# Designing a minibinder against bacterial glutaredoxin

Target, bacterial glutaredoxin: MATVEIYTTPICGFCHRAKGLLSSKGVSYTEIDVMSDPSRRAEMMQRANGGRTVPQIFVDGRHIGGSDEMAALDRAGKLDPLLNG

Starting binder: SNELSDDEIRFMYRRLRKAVRRYLRNGGTFKSIDELTRIFKEMFLLMDVEAEVIRRLFKIILKQ

A model of the two together, with the target as the first chain:
């Protein structure tokens, strides 16, 4: 099973959606709350090539994007192979 | 689509209500719903959420 990291804030509805998708597949993930830690927000922006919004999702260190991008991979049948790797 | 579902909006409502109450209790102020919306969108990185959604939630929260 892959290592999954998701950057979030506490109120983010799209983060809730993204976590729901991962949970529906039985995937464990590390949630990184960037609201209270400026260093984690900067970390997210650097790893996401300047992406400033949440969520930002990484699978085995690879930037997947946000909720919409992950959902698109899932619809195309490309998410499960990444998660099972 | 990039539209939030009813479940996601309810999730946001519950969290936003707590955050607004904390903000006000700690001496936070605002001159308008629009200003409060800008403050919270930046604080919680909600730029992908339509401002009208957040504004409507604030109207409900502040009525209570």
């Amino acid at each position: 099973m892959a290592t999954v990291e998701i950057y979030t804030t506490p109120i983010c509805g799209f983060c809730h959606r993204a976590k729901g998708l991962l949970s529906s597949k039985g995937v464990s993930y590390t949630e990184i709350d960037v609201m209270s830690d400026p260093s984690r927000r900067a970390e997210m922006m650097q790893r996401a090539n300047g992406g400033r919004t949440v969520p930002q999702i990484f699978v085995d260190g690879r930037h997947i994007g946000g909720s919409d991008e992950m959902a698109a991979l899932d619809r195309a049948g490309k998410l499960d192979p990444l998660l099972n790797g | 689509s990039n539209e939030l579902s009813d479940d996601e909006i309810r999730f946001m409502y519950r969290r936003l209500r707590k955050a607004v109450r904390r903000y006000l209790r700690n001496g936070g102020t605002f001159k308008s719903i629009d200003e409060l919306t800008r403050i919270f969108k930046e604080m919680f990185l909600l730029m992908d959420v339509e401002a009208e959604v957040i504004r409507r939630l604030f109207k409900i929260i502040l009525k209570q």

All structures and binding outcomes here are model predictions, so experiments might show something different.

## The binder's first helix

Q: Trial 1 edits the binder from F to R at position 11. Should it keep, gain or lose binding against the parent, the best design so far?

A: It likely loses a great deal. Binder F11 rests against target H16, whereas the variant cannot be placed reliably. A flexible, charged chain probably replaces the aromatic ring poorly.

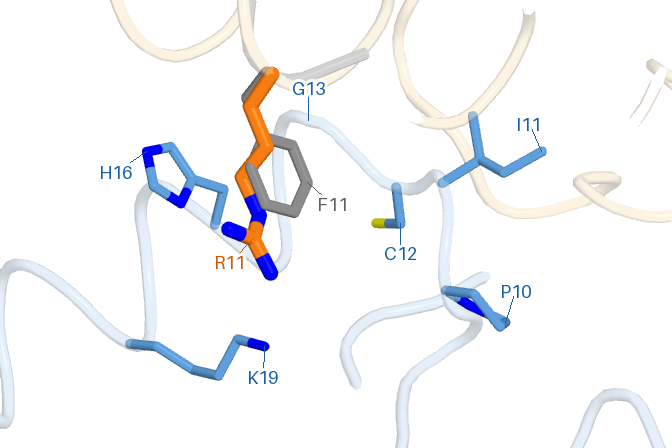
F (gray) to R (orange) at position 11, overlaid on the parent's pose near target G13, H16 and K19 (blue). In every panel, a dashed line is a polar contact in that particular model; some don't hold up in repeat predictions, and the text doesn't count them.

Q: Report the expected outcome of trial 2, R to W at position 15.

A: Binding is likely impaired. Binder R15 lies against target I11 and hydrogen-bonds to the P10 backbone. With W the pose is uncertain, perhaps because its bulky rings fit this loop badly.

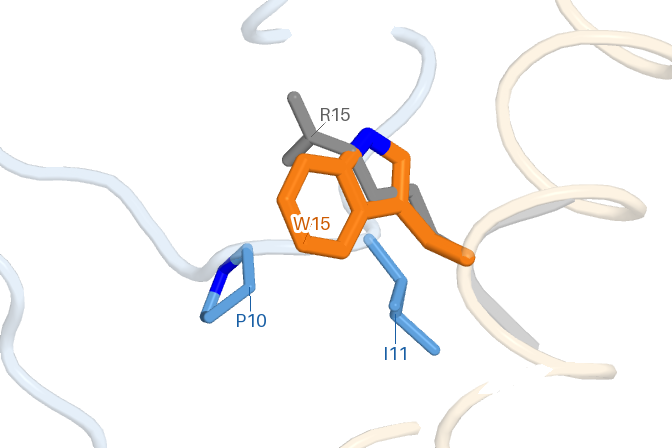
R to W at position 15, beside target P10 and I11.

Q: Trial 3 combines M to V at position 12, L to V at position 16 and V to L at position 49. Which way does affinity shift?

A: Sharply downward, by prediction. Binder M12 and L16 meet target I11, M12 also meets target G13, and binder V49 touches target F14. No dependable pose emerges. The shorter valines may leave I11 uncovered, but no edit is isolated.

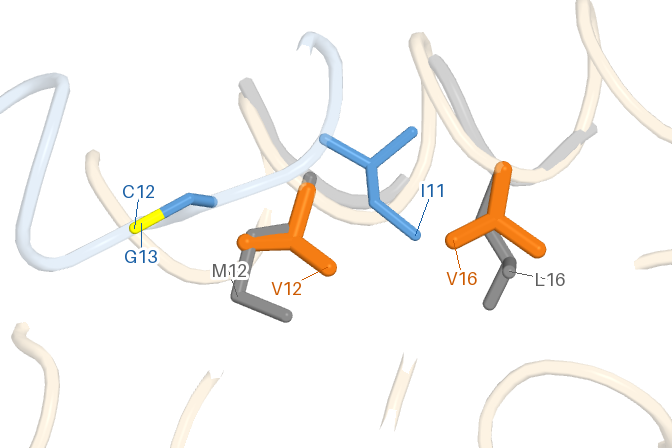
M to V at position 12 and L to V at position 16, near target I11, C12 and G13.

Q: Does trial 4, E to Q at position 8, favour binding?

A: It is predicted to disfavour it. Binder E8 forms a salt bridge with target R17. Q is similar in size but neutral, so the missing charge may explain the variant's uncertain placement.

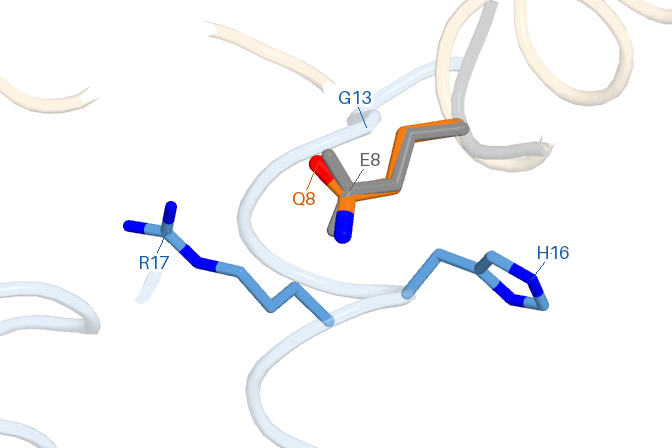
E to Q at position 8, near target G13, H16 and R17.

## Around the target's T9 to F14 stretch

Q: Trial 5 makes L to P at position 4, R to N at position 15 and F to M at position 44. Is binding kept, gained or lost?

A: Some is likely lost. The pose shifts: binder P4 misses target G13, N15 lacks the hydrogen bond to target P10, and M44 finds no lasting partner. New contacts, including a salt bridge from binder E42 to target R41, apparently do not compensate.

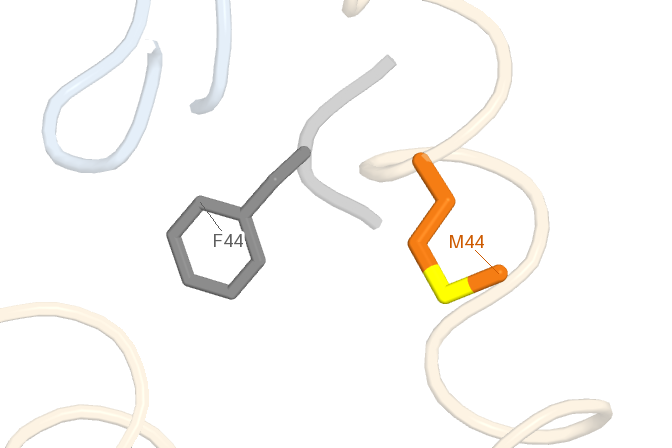
F to M at position 44, with the parent overlaid on the new pose and no target residue near enough to draw.

Q: What is expected of trial 6, F to M at position 44 alone?

A: Binding is likely impaired. Binder M44 keeps its backbone hydrogen bond to target T9 and still touches I11 and M35, but stops packing against T9 and P10. A broad ring seems to cover this patch better.

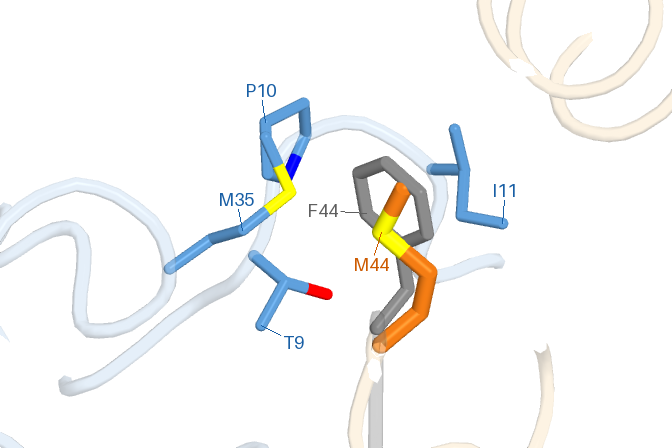
F to M at position 44, among target T9, P10, I11 and M35.

Q: Predict the affinity shift in trial 7: S to A at position 1, F to P at position 11 and L to A at position 45.

A: Affinity likely drops steeply, and the variant has no trustworthy pose. Binder S1 bonded to target R17 through its backbone, which A retains. Proline, however, removes the ring beside target H16 and may distort the helix, while A45 probably cannot span target T9, R41 and V54 as leucine did.

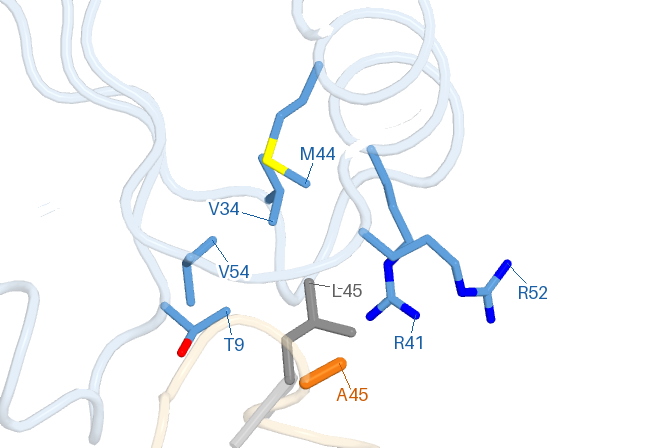
L to A at position 45, overlaid on the parent's pose near target T9, R41 and V54.

Q: Comment on trial 8: N to V at position 2, L to M at position 4 and V to I at position 49.

A: It is modelled to disfavour binding. All three positions keep their contacts around target F14, though binder M43 loses its backbone hydrogen bond to target R41. The contacts offer no clear explanation.

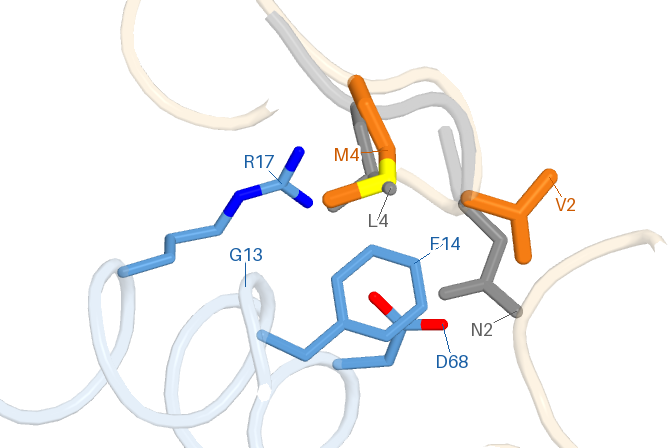
L to M at position 4 and N to V at position 2, near target G13, F14, R17 and D68.

Q: Should trial 9, F to Y at position 44, keep, gain or lose binding?

A: It likely gains, and Y44 enters the parent. Either ring covers target T9, P10, I11 and M35. The added hydroxyl shows no new bond, so the contacts leave the gain unexplained.

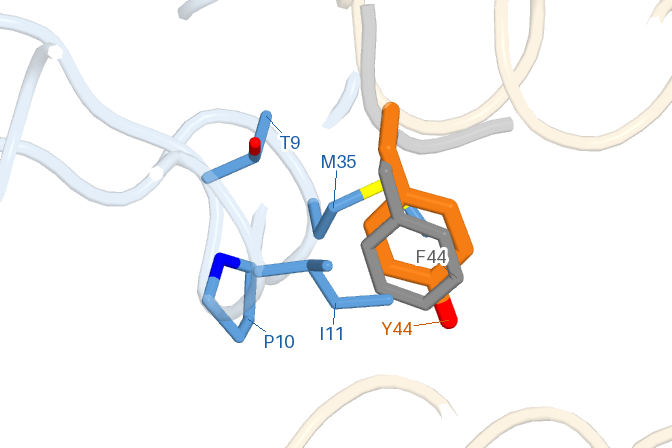
F to Y at position 44, among target T9, P10, I11 and M35.

## The binder's first and third helices

Q: Report the expected outcome of trial 10, E to I at position 8.

A: Binding is likely much impaired. Binder I8 touches target G13 and R17 but cannot form the salt bridge. Nearby contacts also vanish, including binder D7's hydrogen bond to target H16. Like trial 4, this suggests the negative charge matters.

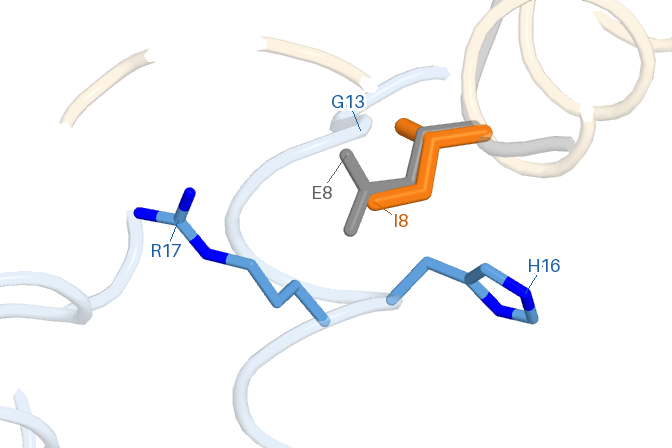
E to I at position 8, near target G13, H16 and R17.

Q: Trial 11 makes R to H at position 15, L to M at position 16 and D to N at position 48. Which way does affinity move?

A: Strongly upward, by prediction, and all three edits carry forward. Binder H15 lies against target P10 and I11 without arginine's hydrogen bond, and M16 still meets target I11. Binder N48 trades a hydrogen bond to target T53 for one to the V54 backbone. An amide can donate as well as accept, which may suit that backbone, but the credit cannot be divided.

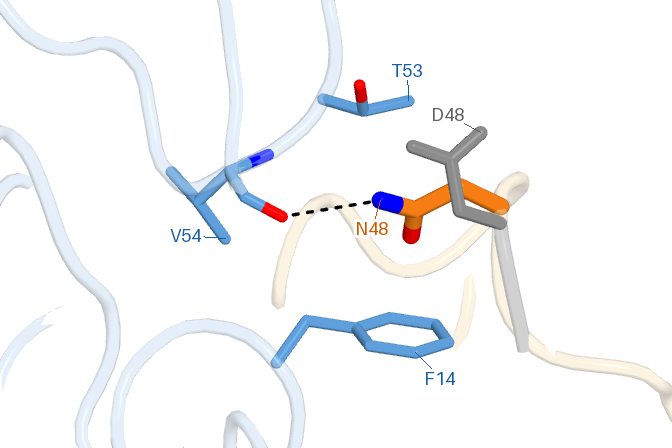
D to N at position 48, beside target F14, T53 and V54.

Q: Does trial 12 favour binding, with M to L at position 16, K to I at position 18 and V to E at position 49?

A: It is predicted to, and becomes the parent. Binder L16 only grazes target I11, position 18 still lacks a stable contact, and E49 meets target F14 as valine did. The benefit may be indirect: binder N2 gains a hydrogen bond to target D68, E42 a backbone bond to target R41, and M47 contact with target F14. Meanwhile, binder N48 loses its packing and S1 its bond to target R17.

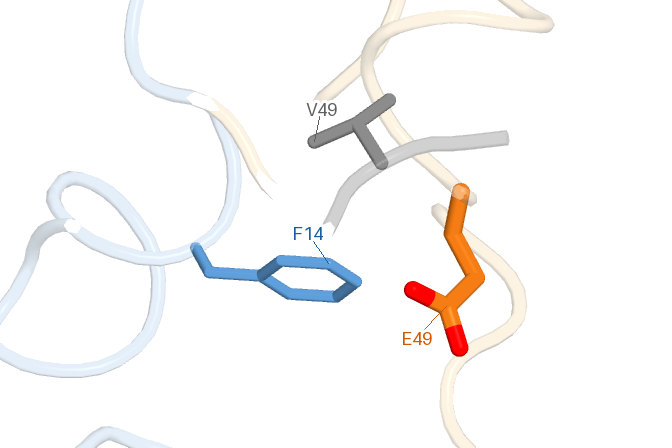
V to E at position 49, beside target F14.

## The binder's second helix and N-terminal loop

Q: Does trial 13, Y to F at position 44, keep, gain or lose binding?

A: It likely keeps it, and the parent retains Y44. The ring's contacts persist, though binder N2 loses its bond to target D68. Tyrosine's earlier advantage appears to depend on the surrounding sequence.

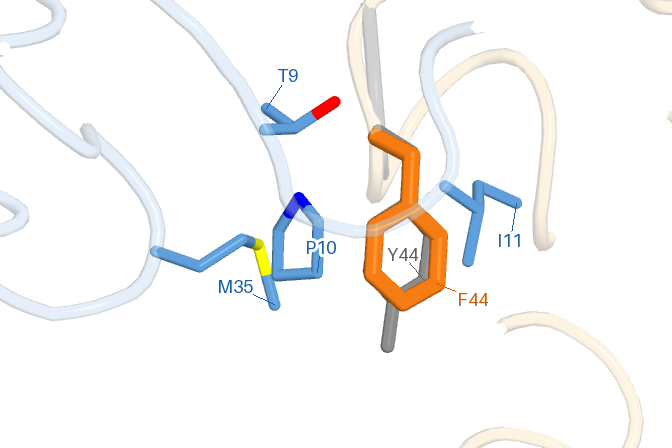
Y to F at position 44, among target T9, P10, I11 and M35.

Q: What is expected of trial 14, N to L at position 2?

A: Binding is likely comparable, and the parent stays. Binder L2 merely brushes target F14 and D68, giving up asparagine's hydrogen bond. Binder S1 regains its backbone bond to target R17, possibly compensating.

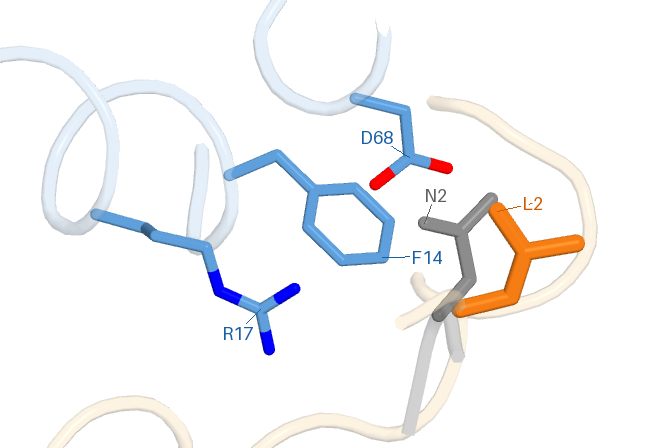
N to L at position 2, near target F14, R17 and D68.

Q: Predict the affinity shift in trial 15, L to V at position 4.

A: Affinity is likely about unchanged, so L4 stays. The shorter valine keeps touching target F14 but leaves G13, a contact that binder E8 picks up.

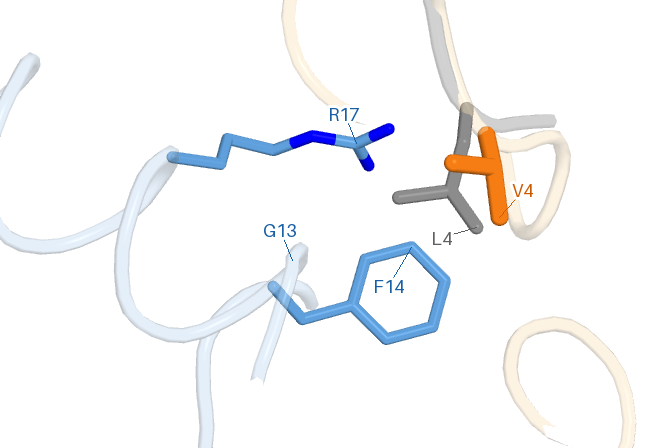
L to V at position 4, near target G13, F14 and R17.

## The binder loop facing target C12 and V54

Q: Comment on trial 16: E to S at position 8, L to R at position 16 and L to F at position 45.

A: It is predicted to disfavour binding strongly, with no reliable pose. Binder S8 cannot form the salt bridge to target R17, and R16 brings charge near the target's hydrophobic I11. Binder L45 sat against target R41, T53 and V54, bonding backbone to backbone with V54, and a ring might crowd that site. Any of these could contribute.

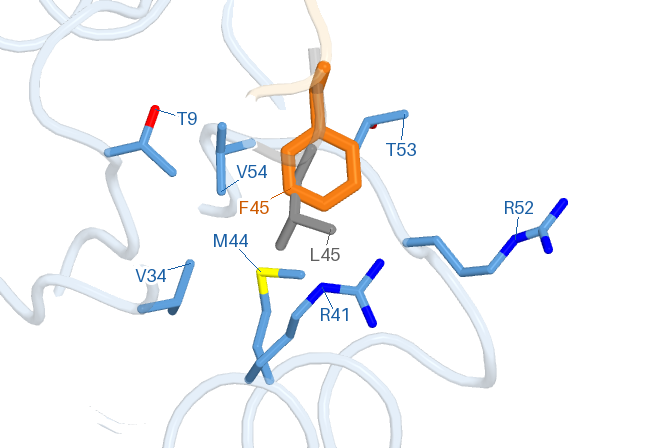
L to F at position 45, near target R41, T53 and V54.

Q: Trial 17 makes N to T at position 2, M to A at position 12 and L to E at position 46. Is binding kept, gained or lost?

A: Much is likely lost, and placement is uncertain. Position 2 tolerated leucine, so suspicion falls on the other edits. Binder A12 may fall short of target G13, while E46 puts charge where leucine covered target I11 and C12.

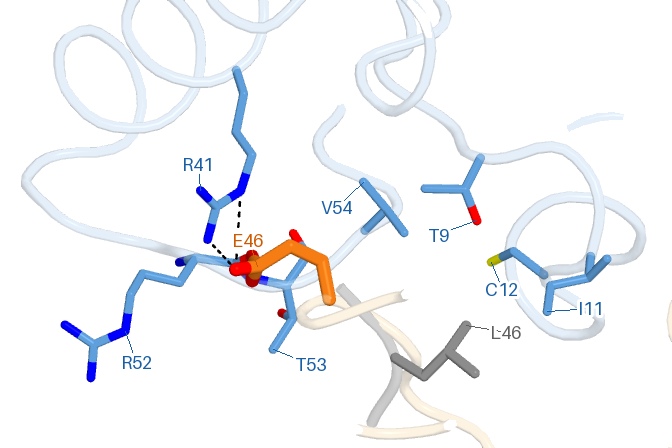
L to E at position 46, near target I11, C12 and V54.

## The whole interface

The best design comes from trial 12 and is predicted to bind far better than the start. It carries R to H at position 15, K to I at position 18, F to Y at position 44, D to N at position 48 and V to E at position 49.

Final binder: SNELSDDEIRFMYRHLRIAVRRYLRNGGTFKSIDELTRIFKEMYLLMNEEAEVIRRLFKIILKQ

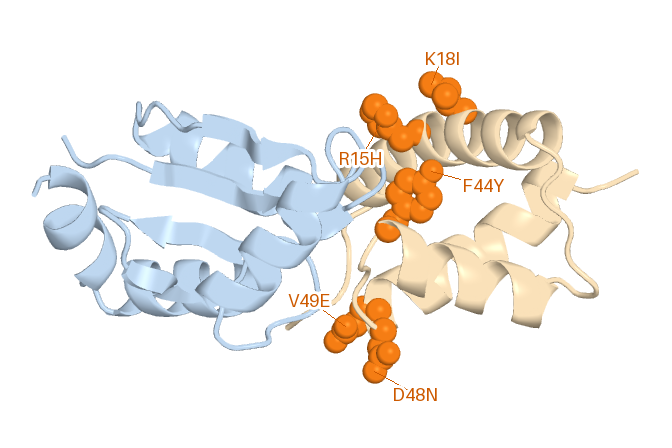
The final complex, with the target pale blue, the binder pale orange and side chains that differ from the start as orange spheres.

The predictions favour an acidic side chain at binder position 8 facing target R17, an aromatic ring at 11 against target H16, and Y or F at 44 over target T9, P10, I11 and M35. Less directly, combined edits support keeping binder M12, L45 and L46 as hydrophobic cover for target I11 to G13 and V54, alongside binder H15, N48 and E49. Binder positions 2 and 4 allow some variation.

They disfavour neutralising position 8, putting R at 11 or W at 15, and removing the ring at 44. Shrinking M12, resizing L45, charging L46 and placing proline in the first helix also look risky, although each appears only in combination with other edits.